Fitting an antibody to a bacterial TfoX domain

The surface this antibody covered on its target, a bacterial TfoX N-terminal domain-containing protein, combined strands, loops and helices. Methionines and aromatic rings lay among lysines and arginines, making it partly greasy and partly positive.

Target sequence: MAYSEDIATHIRQALAHLPDVEEKKMFGGLAFMVNNKMCMTANANRMMCRIDPALHEEALQREGCTTVVMKGREYRGYVYIHADSLKTPADFDYWVSLAVDFNEKIKDA

Starting antibody Fv: VH: QVKLVQSGAEVKKPGASVKVSCKASGYTYGDYIIAWVRQAPGQGLEWIGEINLNSLKTNYAQKFQGRATMTADTSTSTVYMELSSLRSEDTAVYYCARSQGMMDYFPVWGQGTTVTVSS VL: DIQMTQSPSSLSASVGDRVTITCQASQDIDNELNWYQQKPGKAPKLLIYYTDNLKSGVPSRFSGSGSGTDYTFTISSLQPEDIATYYCQQAYSLPFTFGGGTKVEIK

Predicted structure:
Amino acid sequence: MAYSEDIATHIRQALAHLPDVEEKKMFGGLAFMVNNKMCMTANANRMMCRIDPALHEEALQREGCTTVVMKGREYRGYVYIHADSLKTPADFDYWVSLAVDFNEKIKDA
Amino acid sequence: QVKLVQSGAEVKKPGASVKVSCKASGYTYGDYIIAWVRQAPGQGLEWIGEINLNSLKTNYAQKFQGRATMTADTSTSTVYMELSSLRSEDTAVYYCARSQGMMDYFPVWGQGTTVTVSS
Amino acid sequence: DIQMTQSPSSLSASVGDRVTITCQASQDIDNELNWYQQKPGKAPKLLIYYTDNLKSGVPSRFSGSGSGTDYTFTISSLQPEDIATYYCQQAYSLPFTFGGGTKVEIK
């Protein structure tokens, strides 16, 4: 299992202010669990984000964003963001904010 | 809290069909996958299949392909599992269970529905 | 389909004993292995997910470990309320499959 250390480092820094972050090898990469729920995952050349499912179609309109497909299933609310679309801090921060906001909404679910 | 409540026990003859319901209550977000797992008397657990309540896509274990049909009424948050061409070996307790996102463990189970197939 | 071979099929132990149950998968399942407890007449109850993660509210005497094809479930000090059948379940690929179960009894 391989993942980008650069992506992992950016995620770790972005989540450093949160109290309940655990790193686990899951989902083909390094998953960052917040409140015991997947929040973001660093993969080899992309990042996975769990976002509000209501935003899924809007999110797909952004460059480099695709639906996560695993085990022959599409996962609404889970997206991959290709590393080529994470070139600026603003690009990265957009996805971090969506993932953290959704994690906060579901933390007690 | 998510809670799953199933329909009551059924007694059927060989060759008939049974349709079991599973009503979900409580808040949930994203893909809401309900799986069906059965347990014959004195036996272990057997995954039958699943339905995604958002997309209505289904997956079935090959053993049940063509006999099991899962549907949902999203307005009532109710999933149905129909098993056709019943045989005595289909006698079991049928559970619905909620999958937890992509991690695919089952933290929430219905109470079970006993289906007895006898002549 | 991935076959899950669970051992032993039953065991008896005294209160306070360490109990170990194993599951072997027919292929590498990348730690996607869950453990359930089932008491007679009840639905299964999730104890451990993704090899070693304790579900909230589960006593710390329960633990899991393993990798690849070989997984272990441990009760560090058996209690009377732990009388149940325990099942492993792989979540690596559809169809998800369960081990045959281990019935745990008190001597």
């Amino acid at each position: 299992m391989a993942y980008s250390e650069d992506i992992a480092t950016h995620i770790r820094q972005a989540l450093a202010h949160l109290p309940d972050v655990e790193e686990k090898k899951m989902f083909g990469g390094l998953a960052f669990m917040v409140n015991n729920k997947m929040c973001m995952t660093a993969n080899a050349n992309r990042m996975m984000c769990r976002i509000d499912p209501a935003l899924h179609e809007e999110a797909l309109q952004r460059e480099g964003c695709t639906t996560v497909v695993m085990k022959g299933r599409e996962y609404r609310g889970y997206v991959y963001i290709h590393a080529d679309s994470l070139k600026t801090p603003a690009d990265f921060d957009y996805w971090v904010s969506l993932a953290v906001d959704f994690n906060e909404k579901i933390k007690d679910a | 809290q998510v809670k799953l409540v199933q329909s009551g026990a059924e007694v059927k003859k060989p060759g008939a069909s049974v349709k079991v319901s599973c009503k979900a209550s409580g808040y949930t977000y994203g893909d809401y996958i309900i799986a069906w797992v059965r347990q014959a008397p004195g036996q272990g657990l057997e995954w039958i299949g699943e339905i995604n309540l958002n997309s209505l896509k289904t997956n079935y274990a090959q053993k049940f392909q063509g006999r099991a049909t899962m549907t949902a009424d999203t307005s009532t948050s109710t999933v149905y599992m129909e098993l056709s061409s019943l045989r005595s070996e289909d006698t079991a307790v049928y559970y619905c269970a909620r999958s937890q996102g992509m991690m695919d463990y089952f933290p929430v189970w219905g109470q079970g529905t006993t289906v007895t197939v006898s002549s | 389909d991935i076959q899950m071979t669970q051992s032993p099929s039953s065991l008896s132990a005294s209160v306070g004993d360490r109990v170990t149950i194993t599951c072997q998968a027919s292929q590498d399942i990348d730690n996607e292995l869950n453990w359930y407890q089932q008491k007679p007449g009840k639905a299964p109850k999730l104890l451990i997910y993704y090899t070693d993660n304790l579900k909230s509210g589960v006593p710390s005497r329960f633990s899991g470990s393993g990798s690849g094809t070989d997984y272990t479930f441990t009760i560090s000090s058996l209690q009377p309320e732990d009388i149940a059948t325990y099942y492993c379940q792989q979540a690596y690929s559809l169809p998800f499959t369960f081990g045959g179960g281990t019935k745990v009894e008190i001597k």

Structures and outcomes here were computed, with each verdict coming from a prediction about the interface and none from an experiment. Numbering runs sequentially along each chain. Antibody residues carry VH or VL, and unprefixed residues belong to the target. Each round altered the best design so far, called the reference.

Round 1 combined VH Y29→I, VL N53→R, VL L94→G and VL F96→D. VH Y29 had rested against F102 and I106, VL N53 had hydrogen-bonded to K24, and the other two had flanked R73. The variant ranked lower. VL D96 paired with R73 and VL R53 with E22, but that arginine also sat near the positive K24. VH I29 traded I106 for P53, and VL G94 lost R73. The new salt bridges apparently could not offset the repulsion and lost packing.

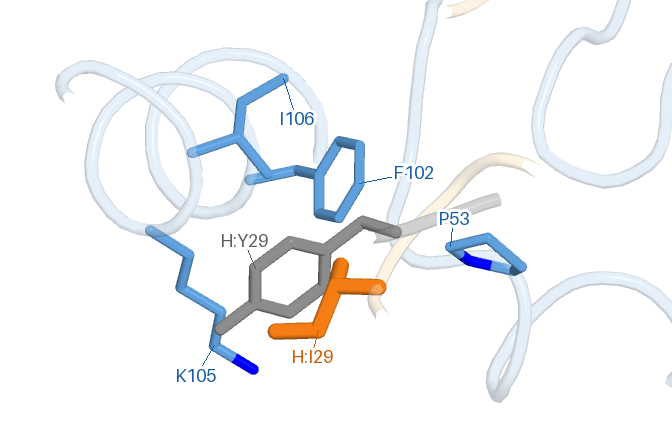
VH Y29→I near P53, F102 and I106, with the old side chain gray, the new one orange and target residues blue. Each close-up shows one of several predicted models, with close polar atoms joined by dashes; some don't hold up in repeat predictions, and the text doesn't count them.

Round 2 made VH E50→I, VH G101→L, VH D104→Q and VL Y50→F. VH E50 had formed a salt bridge with R73, and VH D104 with K71 and R73. VH G101 had grazed Y75 and Y78, while VL Y50 lay against M26. The design was expected to be a far weaker binder. No reliable pose emerged, so its contacts were unknown, but removing both acids from R73 was a plausible cause.

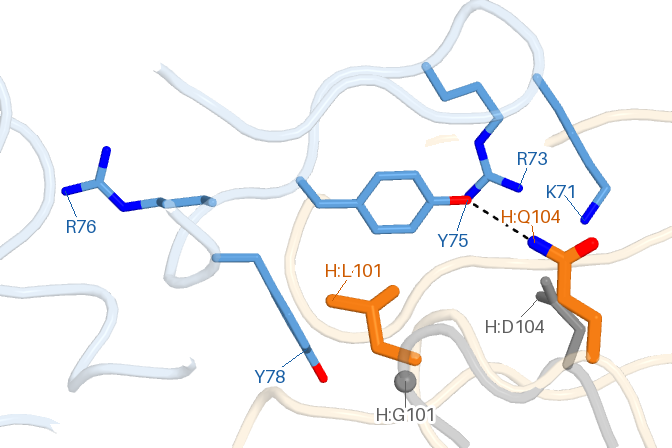
VH D104→Q and VH G101→L with K71, R73, Y75 and Y78.

Round 3 tried VH G101→F and VH M102→L in CDR-H3. The glycine had skimmed Y75 and Y78, and the methionine had nestled among F27, M48, V68, M70, Y75 and Y78. The ranking held level, and the reference stayed. VH F101 met both tyrosines while the shorter VH L102 lost V68, so gain and loss may have cancelled.

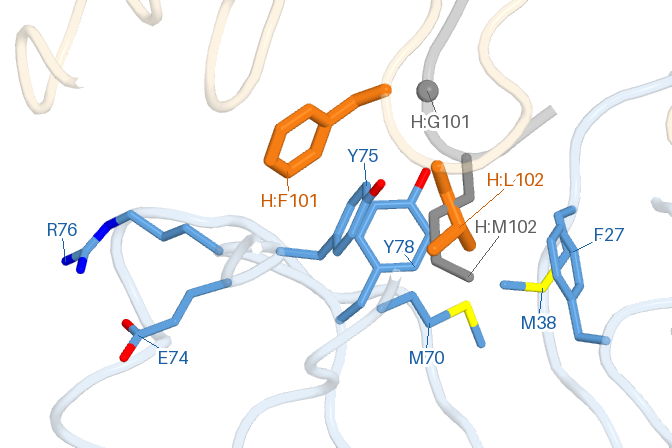
VH M102→L and VH G101→F among F27, M70, Y75 and Y78.

In round 4, VH Y29→E and VL Y50→Q replaced the rings lying against F102 and I106, and against M26, respectively. Together they were expected to reduce affinity. VH E29 kept only I106, and VL Q50 still reached M26. Neither gained a polar partner, which may have left them poor substitutes beside greasy residues.

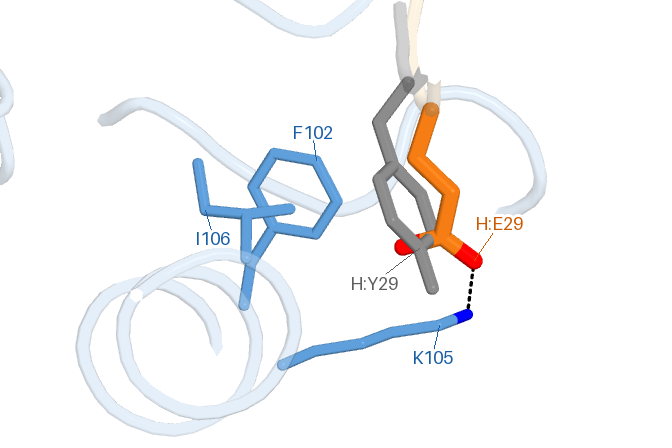
VH Y29→E beside F102, K105 and I106.

Round 5 brought VH G30→S, VH N52→I, VL Y50→E and VL N53→G. The VH pair had brushed P53 and E74 respectively, VL Y50 had touched M26, and VL N53 had bonded to K24. Predicted affinity was about unchanged, and nothing was kept. VH I52 reached R73, and VL E50 retained M26 while making a backbone hydrogen bond with K24, perhaps replacing the bond lost at VL G53.

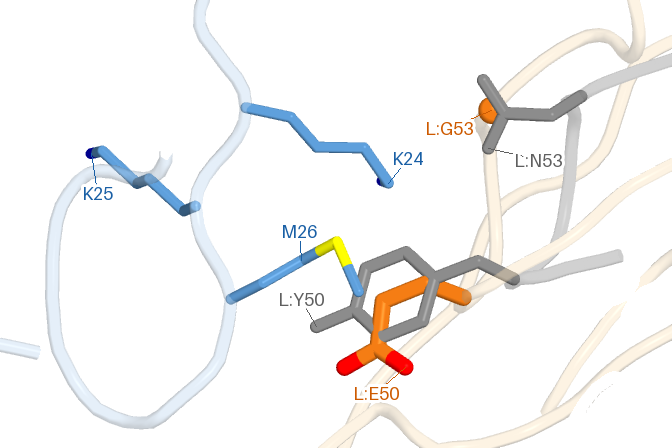
VL Y50→E and VL N53→G beside K24, K25 and M26.

Round 6 put VL Y92→E and VL L94→E into CDR-L3, where the tyrosine had grazed K71 and the leucine had leaned on R73. This design ranked lower. VL E94 formed a salt bridge with R73, but VL E92 stayed marginal and VH M102 lost V68. Since R73 already had acidic partners, another may have been worth less than nonpolar cover.

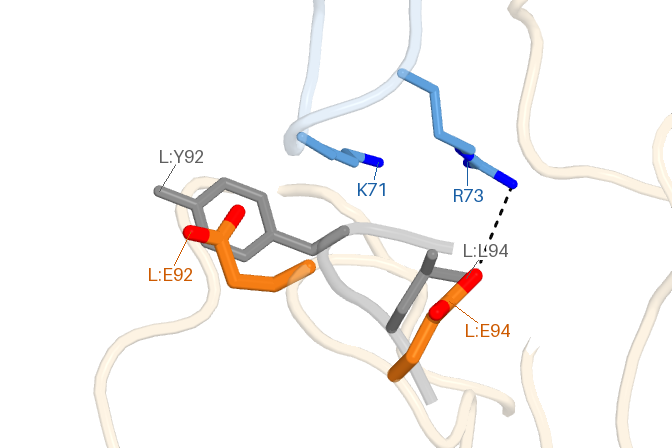
VL L94→E and VL Y92→E near K71 and R73.

Round 7 tested VH N52→H, VH K57→H, VH G101→I and VL F96→W. Only VL F96, against R73, had been firmly engaged. VH N52 had brushed E74, VH G101 had brushed Y75 and Y78, and VH K57 had no regular partner. The variant ranked about the same and was set aside. The pose shifted, with the new side chains touching K71, R73, E74, Y75, R76 and Y78 between them. Meanwhile VH Y29 left F102 and I106, and VH M102 left M48, suggesting an even trade.

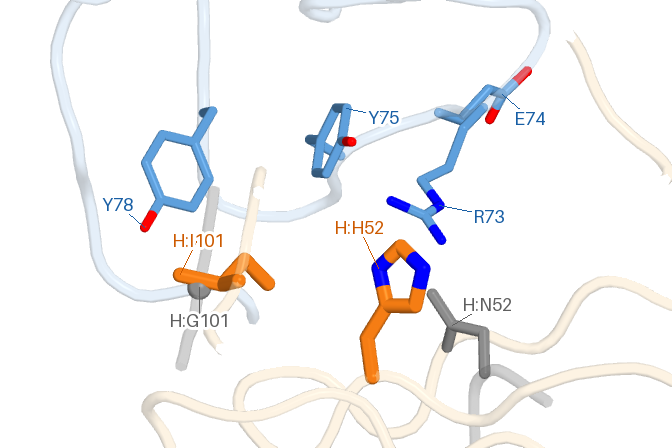
VH G101→I and VH N52→H with R73, E74, Y75 and Y78.

Round 8 joined VH I33→L and VL L94→G, both at residues touching R73, with VH G101→R at the edge of Y75 and Y78. The result was expected to be a weaker binder. VH L33 kept R73, but VL G94 did not. VH R101 touched Y78 and bonded to the R76 backbone, yet brought its charge near R50. That repulsion and the missing leucine were both plausible costs.

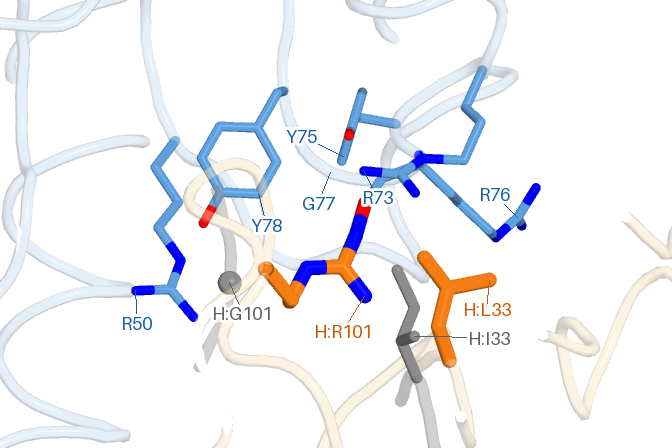
VH G101→R and VH I33→L near R50, R73, R76 and Y78.

Round 9 paired VH I33→F with VH Q100→E. The isoleucine had lain against R73, and the glutamine had only just reached K37. The pair was expected to enhance affinity and became the reference. VH F33 spanned R73 and Y75, while VH E100 formed salt bridges with K37 and R50. A broad ring suits flat arginine and tyrosine side chains, and the acid answered positive charges that had lacked an antibody partner, so either could have helped.

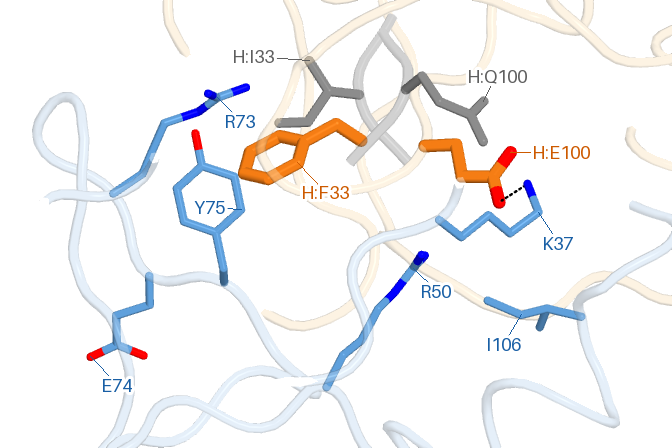
VH I33→F and VH Q100→E with K37, R50, R73 and Y75.

Round 10 made VH Y29→N and VH M102→L. The tyrosine had been resting on F102, K105 and I106, and the methionine in its hydrophobic pocket, with backbone bonds to K71 and Y78. The ranking hardly moved, so the reference stood. VH N29 lost contact, while VH L102 gave up V68 and the K71 bond but held the rest. The tyrosine's helix contacts seemed dispensable here.

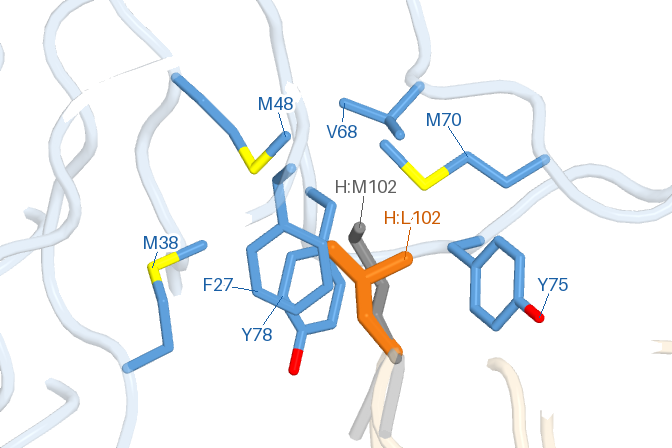
VH M102→L among F27, M48, V68, M70, Y75 and Y78.

Round 11 tried VH G101→W, at the fringe of R50, Y75 and Y78, with VL Y49→T, at a framework residue that touched N36 and bonded to its backbone. These changes were expected to reduce affinity. VH W101 pressed against R50 and Y78, but VH E100 lost its bridge to K37, and VL T49 fell out of contact. Tryptophan may have crowded its neighbour, though the framework loss could also explain the result.

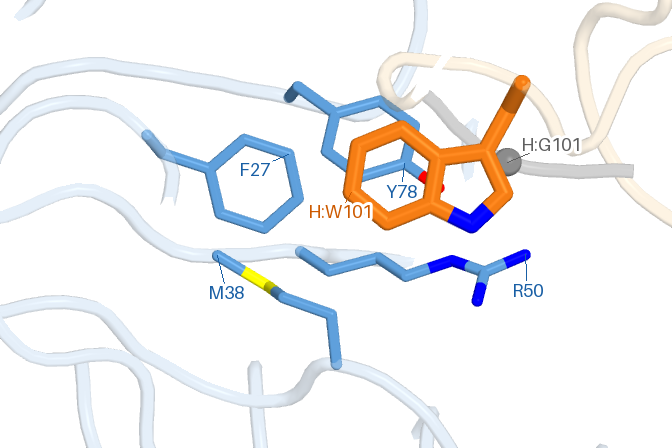
VH G101→W near F27, R50 and Y78.

Round 12 applied VH F33→I and VH E100→Q, restoring the starting residues where the reference engaged R73, Y75, K37 and R50. It added VL A91→L at a backbone bond to K71. The design ranked far lower. The Y75 contact at VH position 33 and the bridges at VH position 100 vanished. VL L91 kept its bond, but VL L94 lost R73, hinting that the extra bulk added to the cost of undoing round 9.

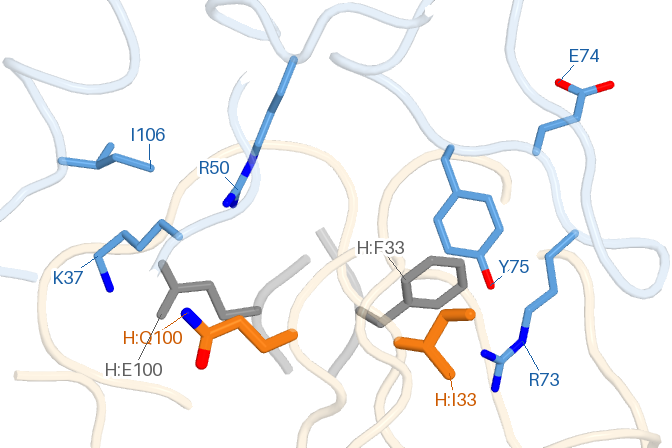
VH E100→Q and VH F33→I with K37, R50, R73 and Y75.

Round 13 combined VH D104→N with VL Y49→S. The aspartate had bridged K71 and R73 and hydrogen-bonded to Y75, and the tyrosine had held N36. A weaker binder was expected. VH N104 managed only a hydrogen bond to R73, and VL S49 had no lasting contact. Asparagine keeps aspartate's shape without its charge, so the charge probably mattered, although shrinking VL Y49 had also accompanied the decline in round 11.

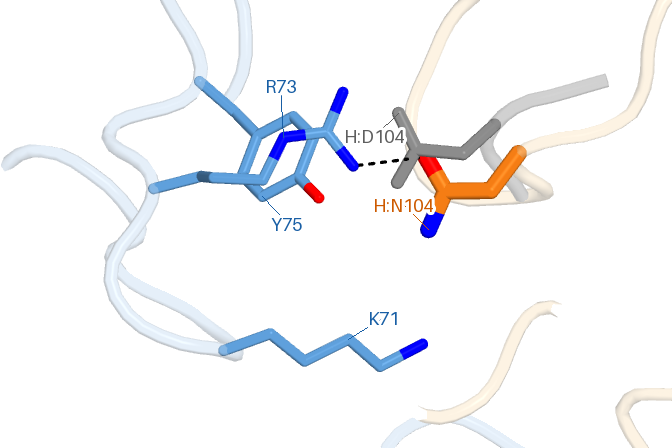
VH D104→N beside K71, R73 and Y75.

Round 14 made VH D31→E, VH N54→Q, VH G101→F and VH M102→L. The aspartate had grazed Y75 and R76, the asparagine had touched R76, the glycine had skimmed R50, Y75 and Y78, and the methionine had filled its pocket. This variant ranked higher and took over as the reference. VH E31 bridged to R50 and touched F102, and VH Q54 stayed on R76. VH F101 met Y75 and Y78, while VH L102 retained F27, M48 and both tyrosines. Because the CDR-H3 pair had been neutral in round 3, the gain may have depended on the new bridge or on the round 9 changes.

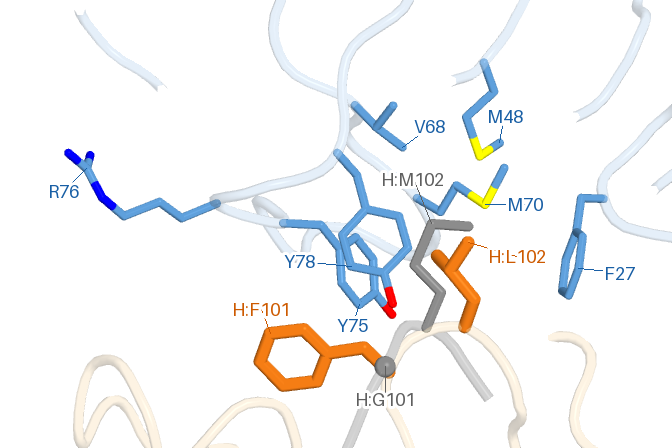
VH M102→L and VH G101→F among F27, M48, Y75 and Y78.

Round 15 introduced VH F101→K, where the ring had met Y75 and Y78, and VL L94→R, where the leucine had covered R73. They were expected to reduce affinity sharply. VH K101 kept Y75 and made a backbone bond with Y78, but VL R94 stood against the similarly charged R73, and VH F33 lost R73 and Y75. Adding positive charge to a positive surface probably unsettled the interface.

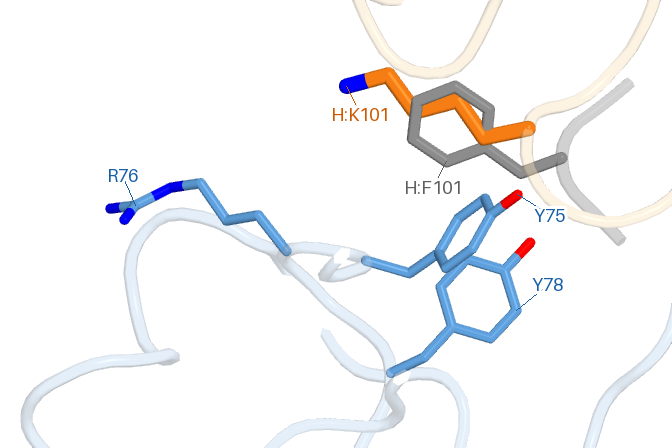
VH F101→K near Y75, R76 and Y78.

Round 16 tested VH E31→D, VH N52→S and VH P107→D. The glutamate had engaged R50 and F102, the asparagine had brushed E74, and the proline had no regular partner. The design was expected to be a stronger binder and became the reference. VH D31 kept the R50 bridge, while VH S52 and VH D107 made no lasting contact. Elsewhere, VH Y29 left F102, touched A109 and bonded to K37, and VH Q54 bonded to the R76 backbone. The changed residues' own contacts did not explain the gain, which may have been indirect.

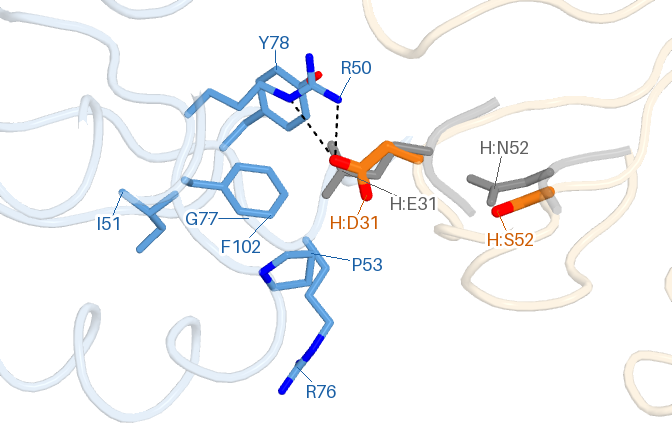
VH E31→D and VH N52→S near R50, P53, R76 and F102.

Round 17 made VH F33→I, VH E100→G, VH F101→G and VH L102→M. These residues had respectively engaged R73 and Y75, K37 and R50, Y75 and Y78, and the pocket around F27 and M48. The variant ranked far lower. VH M102 reached further, to M38 and M70, but VH G100 made no bridges, VH I33 lost Y75, and VH G101 only skimmed the tyrosines. A fuller pocket apparently could not replace the acid and rings.

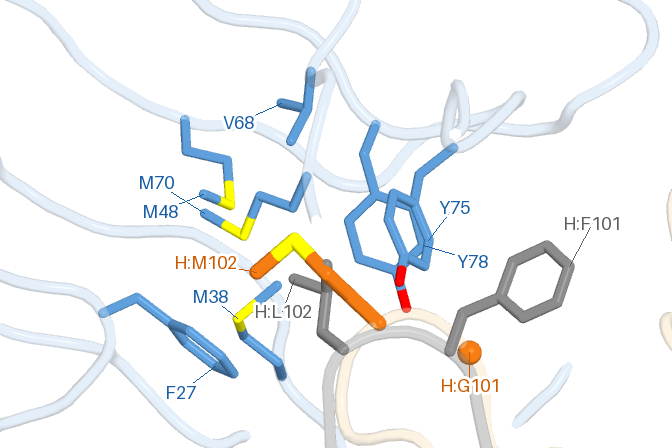
VH L102→M and VH F101→G among F27, M38, M48, M70, Y75 and Y78.

Round 18 tried VH Y29→W, VH D31→S, VH L102→H and VL Y49→W. VH Y29 had contacted K37, I106 and A109, VH D31 had bridged to R50, VH L102 had occupied the pocket, and VL Y49 had touched M26. Expected affinity stayed about level, and the reference remained. VH W29 disengaged and VH S31 lost the bridge, but VH H102 traded Y75 for M38 and M70, and VL W49 added K24. New contacts from VL E32 and VL Y50 to F27 may also have compensated.

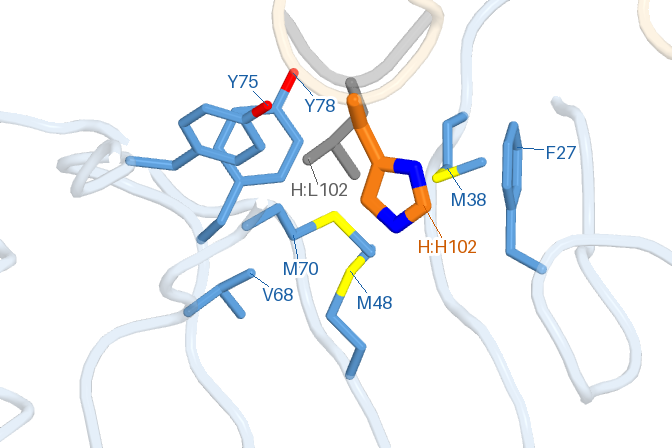
VH L102→H among F27, M38, M48, M70 and Y78.

The best design overall came from round 16. It ranked far higher than the start and had a confidently predicted interface, carrying VH I33→F, VH N52→S, VH N54→Q, VH Q100→E, VH G101→F, VH M102→L and VH P107→D.

Final antibody Fv: VH: QVKLVQSGAEVKKPGASVKVSCKASGYTYGDYFIAWVRQAPGQGLEWIGEISLQSLKTNYAQKFQGRATMTADTSTSTVYMELSSLRSEDTAVYYCARSEFLMDYFDVWGQGTTVTVSS VL: DIQMTQSPSSLSASVGDRVTITCQASQDIDNELNWYQQKPGKAPKLLIYYTDNLKSGVPSRFSGSGSGTDYTFTISSLQPEDIATYYCQQAYSLPFTFGGGTKVEIK

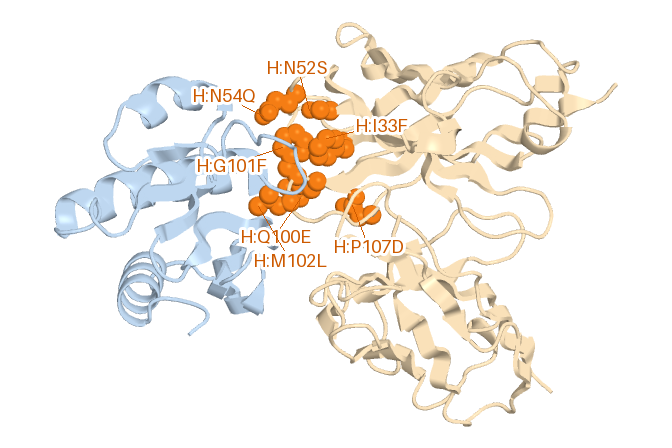
The final complex, with the target pale blue, the antibody pale orange and side chains that differ from the start as orange spheres.

No change was tested alone, so the lessons rest on combinations. The predictions favored acids matched to the target's positive residues: VH E100 for K37 and R50, and VH E50 and VH D104 for R73, with VH D104 also reaching K71. VH D31 and VL E32 added bridges to R50 and K71, though the first seemed replaceable.

They also favored phenylalanine at VH positions 33 and 101 against R73, Y75 and Y78, leucine at VL position 94 beside R73, and a sizeable uncharged residue at VH position 102 in the F27 and M48 pocket. VL Y49 and VL Y50 covered M26, while VH position 29 was more forgiving in later references.

The predictions disfavored designs with positive side chains near R50, R73 or K24, neutral replacements for VH E100 or VH D104, or small residues at VL position 49. Extra salt bridges to R73 did not pay when they displaced the nonpolar residues around it.